Target, the 23S rRNA methyltransferase RlmB of a Eubacteriaceae bacterium: MEFLHIEGKRAVEEAIKAGAKINYIMLADGLHLGNIVALAKEHRIRTKMVSRTKMDYTSKTKKHQGVIAVLSAFDYSDIDDMLDKAKTNNEKPFLIIADQITDPHNLGAIIRSAECFGAHGLILPKNRSAEVNETVYRSSSGAASRVKIARVTNLTNEISRLKQKGFWIIGADMEGSSLEETDFDLPLALVLGAEGSGISRLVKEKCDFITGIPLKGHVTSLNVSVAAGILFYKISQSRR

Starting binder, a 112-residue nanobody: EVQLVESGGGLVQAGGSLRLSCVASGIILGDGQQAWYRQPPGNERDWVATIEKDNTRYADSVKGRFTVSRDNAKNTLYLQMNSLEPEDTATYYCWDYDYDIWGQGTLVTVSS

In silico complex, binder last:
Amino acid sequence: MEFLHIEGKRAVEEAIKAGAKINYIMLADGLHLGNIVALAKEHRIRTKMVSRTKMDYTSKTKKHQGVIAVLSAFDYSDIDDMLDKAKTNNEKPFLIIADQITDPHNLGAIIRSAECFGAHGLILPKNRSAEVNETVYRSSSGAASRVKIARVTNLTNEISRLKQKGFWIIGADMEGSSLEETDFDLPLALVLGAEGSGISRLVKEKCDFITGIPLKGHVTSLNVSVAAGILFYKISQSRR
Amino acid sequence: EVQLVESGGGLVQAGGSLRLSCVASGIILGDGQQAWYRQPPGNERDWVATIEKDNTRYADSVKGRFTVSRDNAKNTLYLQMNSLEPEDTATYYCWDYDYDIWGQGTLVTVSS
């Protein structure tokens, strides 16, 4: 699956008005869709007439109402866009690095929390990571369209570059110091790792600090999206 | 006028030590972020060490030999360099994160 779909007359109209990056809009033959055609023209979005048979085959919801907006694969940002956002907002940078997050539901939830707590961006490795697909988009409650997300070939190289730009790299790990003892009021990148295996060894070696959430029970780890939410809240709180 | 002025460079034999100073004027270093960089002859500027609040970080090539510190009473950043090697030969610069300013540099030459 290479494309995102928004289906239905109202949903597509709202996406156009919100400035979603739509590649083209499929319109079913024989329907009066003048409002969408006018909106598409006003926003310089291509439209494409298709048969109802093709639309039914293409539809993922089966409730398309004769209209499907097709978006490209997720439009990834550059990391410099994230730094510019922080500078424009007069904020210390807060970036998230997702190391080996392969479950799209976890990635979506992390993106949602990142948006809620004002992270300036999220960095994913190109390999061994979930892609931002329809599942991730839905799980994020649409936050994937608001959060700057970059893909990089090599996390350790990127971490080294961030350090040279004044970033402190904080890894989240169960054996880290308590989050209550960690100073988050720094230009920071927070590293999240896979459940169970945690942050990969090479990435962990590049972290300046390791922080953890103290647990009382016998289960030794939290779901990564839950851990992210707790950490993001603490970071947001310490930055006032 | 805001400026950073490095001093303490010079010629030293391999295995020796030097202490570099970076005096700030027009700004207060405080608990902010400062760093040392170095530019070996004919090469690009490389990061050496960073201090912010009580946190310090070092490049692998200098870890265990160099120590960054700050004396807020003197508004001065220091780099203590021990067990110097010819590969440490460079012009050393201090840098302030918040103001994004550099000093003019001080030359360190380590002879074999």

The site on RlmB comprised strand residues W168 and F209, helical residues including K163 and Q164, and loops bearing G166, L186, P187 and the acidic D183, D185 and D208. Numbering is sequential along each chain and follows no antibody scheme. All structures and changes in binding described here were predicted, not measured. Each candidate was made from the best design so far, called the working design.

## Candidate 1: Y97W

In the binder's CDR3, Y97 rested against target G166 and P187. Applied to the working design, Y97W strongly disfavored predicted binding. No reliable pose emerged; the larger indole may have fitted these loops poorly.

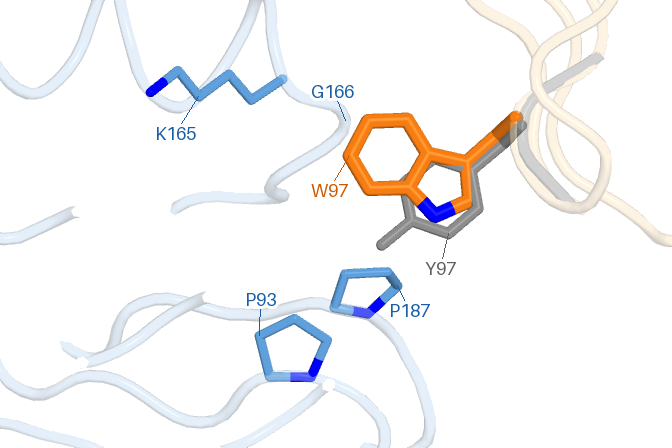
Y97W overlaid on the earlier pose, with the old side chain gray, the new one orange and target residues, including G166 and P187, blue. Throughout, dashed lines are the polar contacts of just the one model drawn; the description keeps to bonds found in a majority of the models.

## Candidate 2: Q33N, T50I, T56E

Q33 in CDR1 hydrogen-bonded to the backbone of target G166. In CDR2, T50 lay against target W168, which T56 only grazed. Together, the changes were predicted to hurt binding. The complex could not be modelled confidently. A shorter amide at 33 might have missed the backbone, but no change was tested alone.

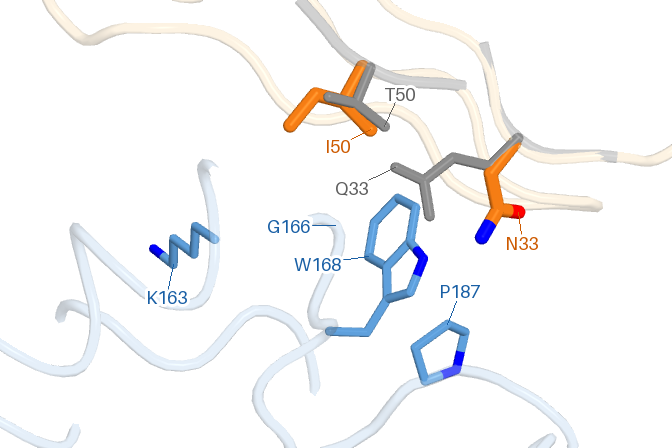
Q33N and T50I overlaid on the earlier pose, near target G166 and W168.

## Candidate 3: N55Y

N55 in CDR2 contacted target W168 and F209. Between the working design and the N55Y variant, the better predicted binder was the variant. Tyrosine kept both contacts, reached target L186 and D183, and hydrogen-bonded to D183. Its ring probably covered more of the nonpolar surface while offering a hydroxyl to the acidic edge. N55Y was carried forward.

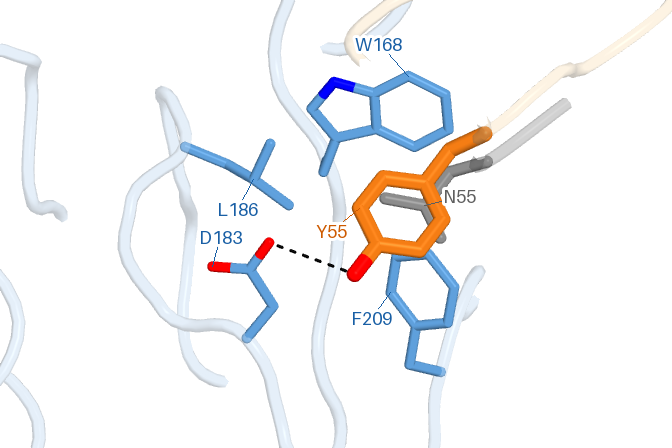
N55Y among target W168, D183, L186 and F209.

## Candidate 4: R57N

R57 in CDR2 hydrogen-bonded to the target backbone at K163 and F167, lay against K163, W168 and D208, and formed a salt bridge with D208. With R57N in place, the binder fell far short of the working design in predicted binding. It adopted a different pose, in which N57 merely brushed target G30. Arginine's network apparently helped hold this design in position.

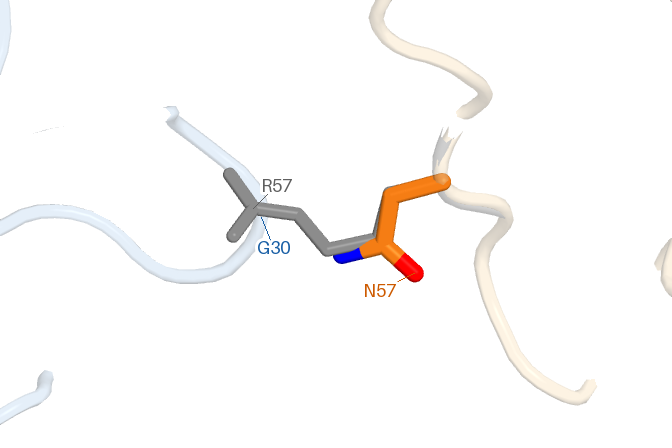
R57N near target G30, with the old binder overlaid on the new pose.

## Candidate 5: R57K

R57K preserved the positive charge that paired with target D208. The variant's predicted affinity was much lower than the working design's, and its placement was uncertain. Charge alone seemed insufficient, perhaps because lysine's single amine cannot reproduce the spread of hydrogen bonds from a guanidinium group.

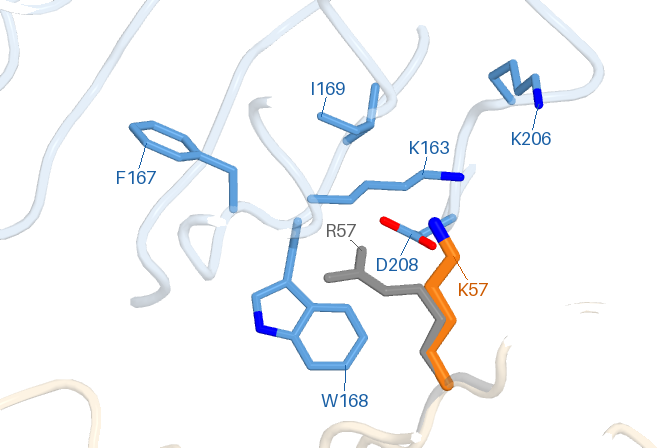
R57K overlaid on the earlier pose, near target K163, F167 and D208.

## Candidate 6: T56F

T56 in CDR2 made only glancing contact with target W168. Introduced into the working design, T56F weighed heavily against predicted binding. No dependable pose was found, and so slight an original contact did not explain the loss. Threonine may have supported the shape of CDR2.

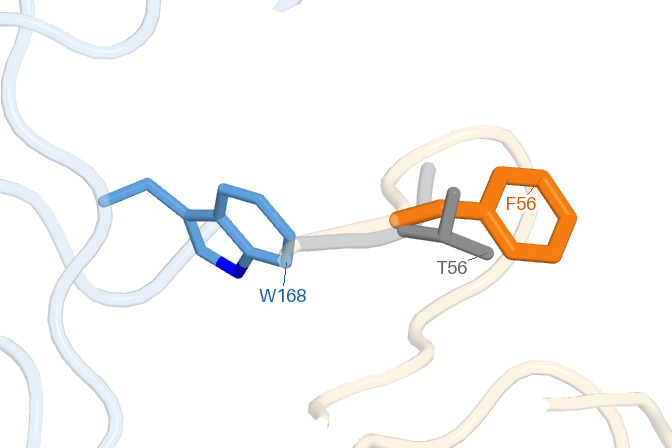
T56F overlaid on the earlier pose, beside target W168.

## Candidate 7: K53N, Y97L, D100E

K53 in CDR2 formed salt bridges with target D183 and D185. In CDR3, Y97 met target G166 and P187, while D100 had no lasting contact. The combined changes badly hurt predicted binding and left the pose unresolved. Losing the lysine's charge or the tyrosine's ring could have been responsible.

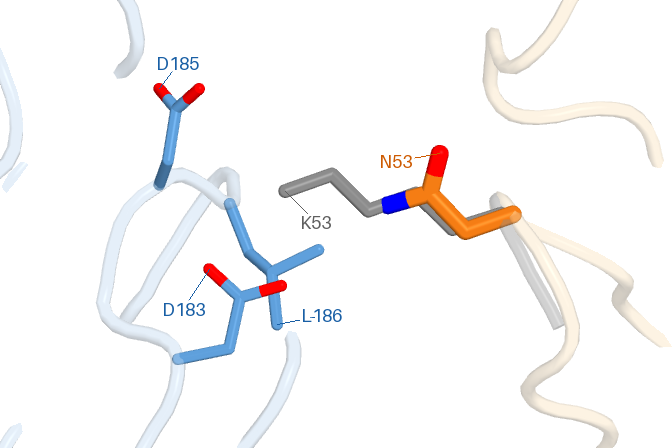
K53N overlaid on the earlier pose, near target D183, D185 and L186.

## Candidate 8: Q33M, E52R, Y97R

Binder Q33 and Y97 both touched target G166, and E52 in CDR2 lay against target W168 and L186. Of the working design and this triple variant, the working design was by far the better predicted binder. No new contacts could be assigned reliably. Methionine lacked glutamine's hydrogen-bonding amide, and two arginines may have suited the largely nonpolar surface poorly.

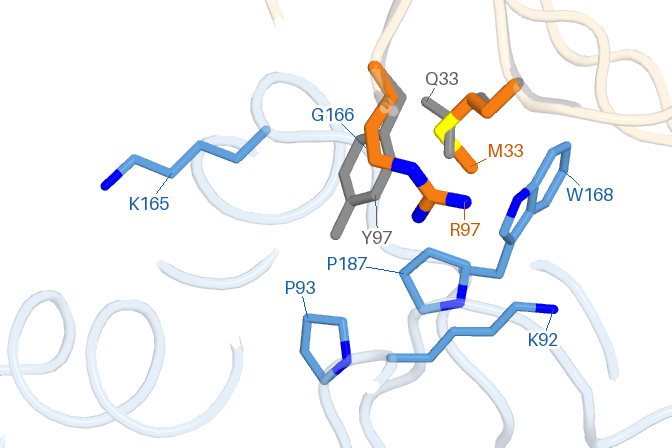
Y97R and Q33M overlaid on the earlier pose, near target G166, W168 and P187.

## Candidate 9: E52L

Besides touching target W168 and L186, the binder's E52 hydrogen-bonded to W168. With E52L in place, the binder was predicted to far outperform the working design. Leucine contacted the same two residues, and binder Q33 now hydrogen-bonded to W168. Binder T50 lost its contact with target W168, as did K53 and Y55 with target L186. Leucine probably covered this hydrophobic patch without the cost of stripping water from a carboxylate. E52L was retained.

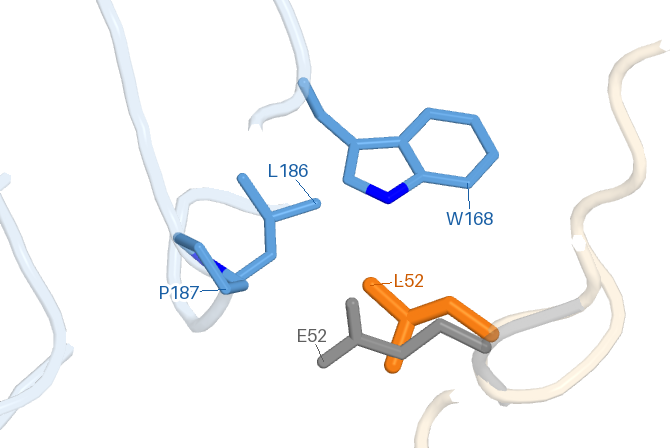
E52L beside target W168, L186 and P187.

## Candidate 10: R57Y

Binder R57 still engaged the target backbone and D208, although it sat near the like charge of target K163. The computed affinity of the R57Y variant was far below the working design's. No convincing pose resulted; a rigid, neutral ring presumably could not replace arginine's polar contacts.

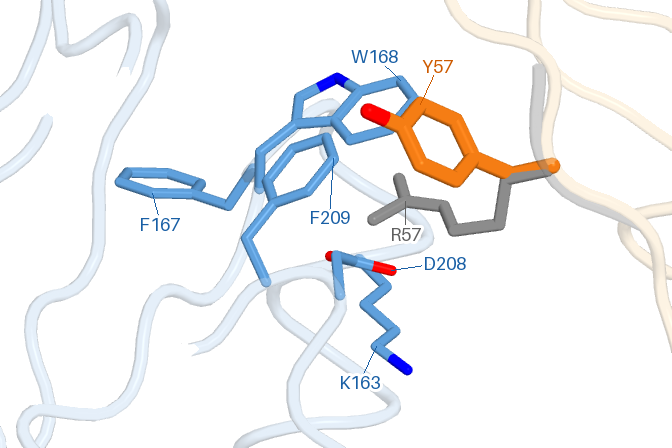
R57Y overlaid on the earlier pose, near target K163, W168 and D208.

## Candidate 11: L52F, K53R, Y55F

In CDR2, L52 covered target W168 and L186, K53 paired with target D183, and Y55 hydrogen-bonded to that same aspartate. Applied together, these changes disfavored predicted binding. F52 kept leucine's partners, and R53 kept the salt bridge but approached the positive K92 of the target. F55 stayed against target W168 and F209 while losing D183. The missing hydroxyl and charge repulsion were both plausible causes, though neither was isolated.

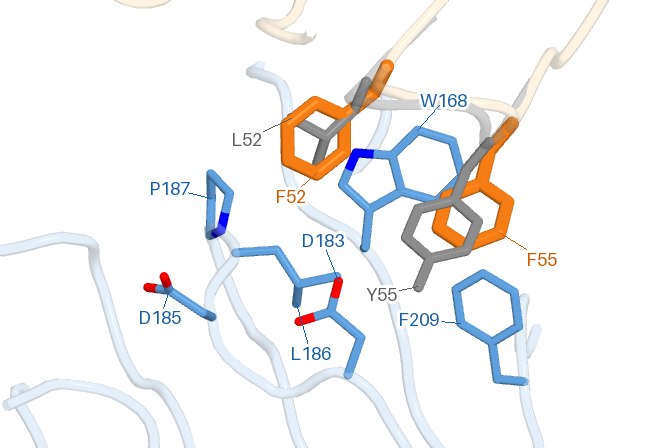
Y55F and L52F among target W168, D183, L186 and F209.

## Candidate 12: D54K, R57N, Y99R

D54 in CDR2 and Y99 in CDR3 had no persistent target contacts, whereas R57 engaged target K163, F167, W168 and D208. The three changes helped predicted binding, and all were kept. N57 lay against W168 and hydrogen-bonded to D208; K54 and R99 found no regular partners. Elsewhere, framework W47 gained contact with target K163, T50 returned to target W168, and Q33 shifted its packing from target G166 to P187.

R57N alone had fared very poorly in candidate 4, so its effect apparently depended on context. The leucine since installed at 52, the added positive charge, or both may have made arginine dispensable.

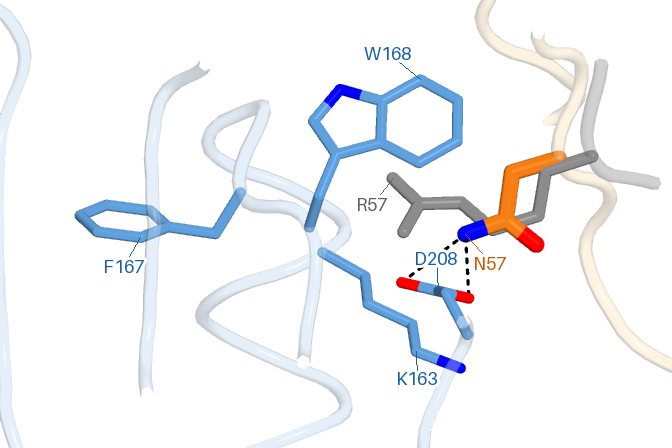
R57N among target K163, F167, W168 and D208.

## Candidate 13: Q34Y, L52A, N57E

Q34 in CDR1 had no stable target contact, L52 met target W168 and L186, and N57 hydrogen-bonded to target D208. Between this variant and the working design, the prediction strongly preferred the working design. The variant had no trustworthy pose. Alanine may have left the hydrophobic patch uncovered, and glutamate may have repelled D208.

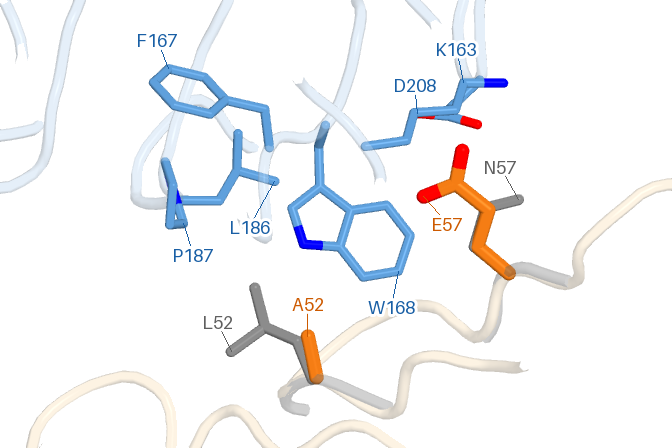
L52A and N57E overlaid on the earlier pose, near target W168, L186 and D208.

## Candidate 14: L52M, N57F, Y97R

Binder L52 and N57 both touched target W168, and Y97 rested on target G166 and P187. With all three replaced, the binder greatly underperformed the working design in the prediction and could not be placed confidently. Phenylalanine's inability to hydrogen-bond to target D208 was one possible cause, and the loss of tyrosine at 97 another.

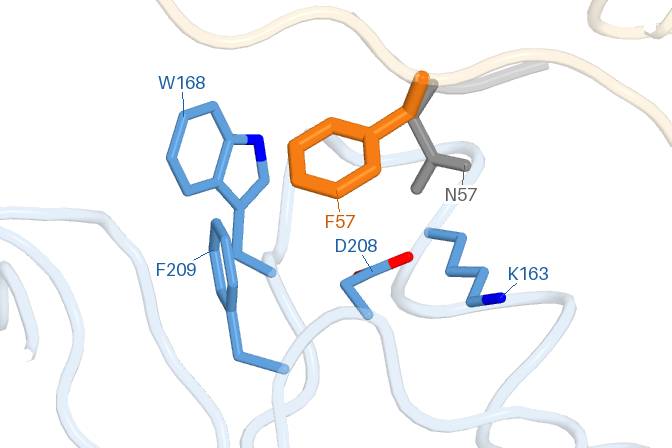
N57F near target K163, W168, D208 and F209.

## Candidate 15: Y55D

Binder Y55 spanned target W168, F209 and D183. The expected affinity of the Y55D variant was much lower than the working design's. Aspartate still touched both aromatic residues but lost D183, and binder K53 lost its hydrogen bond to the backbone of target D185. A short, negative side chain probably suited neither the aromatic surface nor its acidic border.

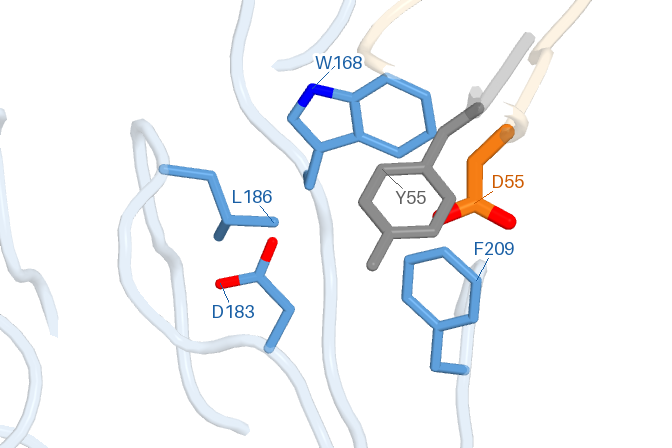
Y55D among target W168, D183, L186 and F209.

## The resulting design

The best design came from candidate 12 and carried E52L, D54K, N55Y, R57N and Y99R. Its predicted binding was far better than that of the starting nanobody.

Final sequence: EVQLVESGGGLVQAGGSLRLSCVASGIILGDGQQAWYRQPPGNERDWVATILKKYTNYADSVKGRFTVSRDNAKNTLYLQMNSLEPEDTATYYCWDYDRDIWGQGTLVTVSS

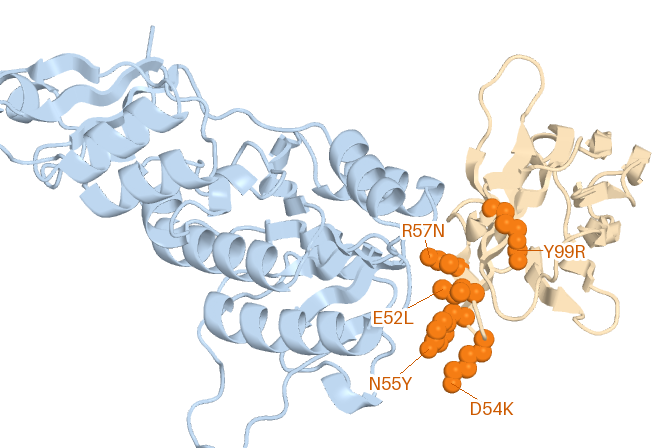
The final complex, with the target pale blue, the binder pale orange and side chains that differ from the start as orange spheres.

The predictions favored a binder that surrounded target W168 with CDR2 side chains and met the neighboring aspartates with polar groups. The clearest preferences were for leucine at 52, against target W168 and L186, and tyrosine at 55, combining aromatic packing with a hydrogen bond to target D183. Position 57 favored a hydrogen-bond donor toward target D208: arginine in the earlier designs, and asparagine only in the final context.

Around this core, binder K53 paired with target D183 and D185, Q33 hydrogen-bonded to target G166 and W168, and Y97 covered target G166 and P187. The framework also took part: Y37 hydrogen-bonded to the backbone of target Q164, W47 lay against target K163 and Q164, and D60 formed a salt bridge with target K206.

Single changes argued against aspartate at 55, phenylalanine at 56, lysine or tyrosine at 57, and tryptophan at 97. Less certainly, since the evidence came from combined changes, the predictions favored keeping Q33 and K53 and avoiding a very small or positive residue at 52 or an acid at 57.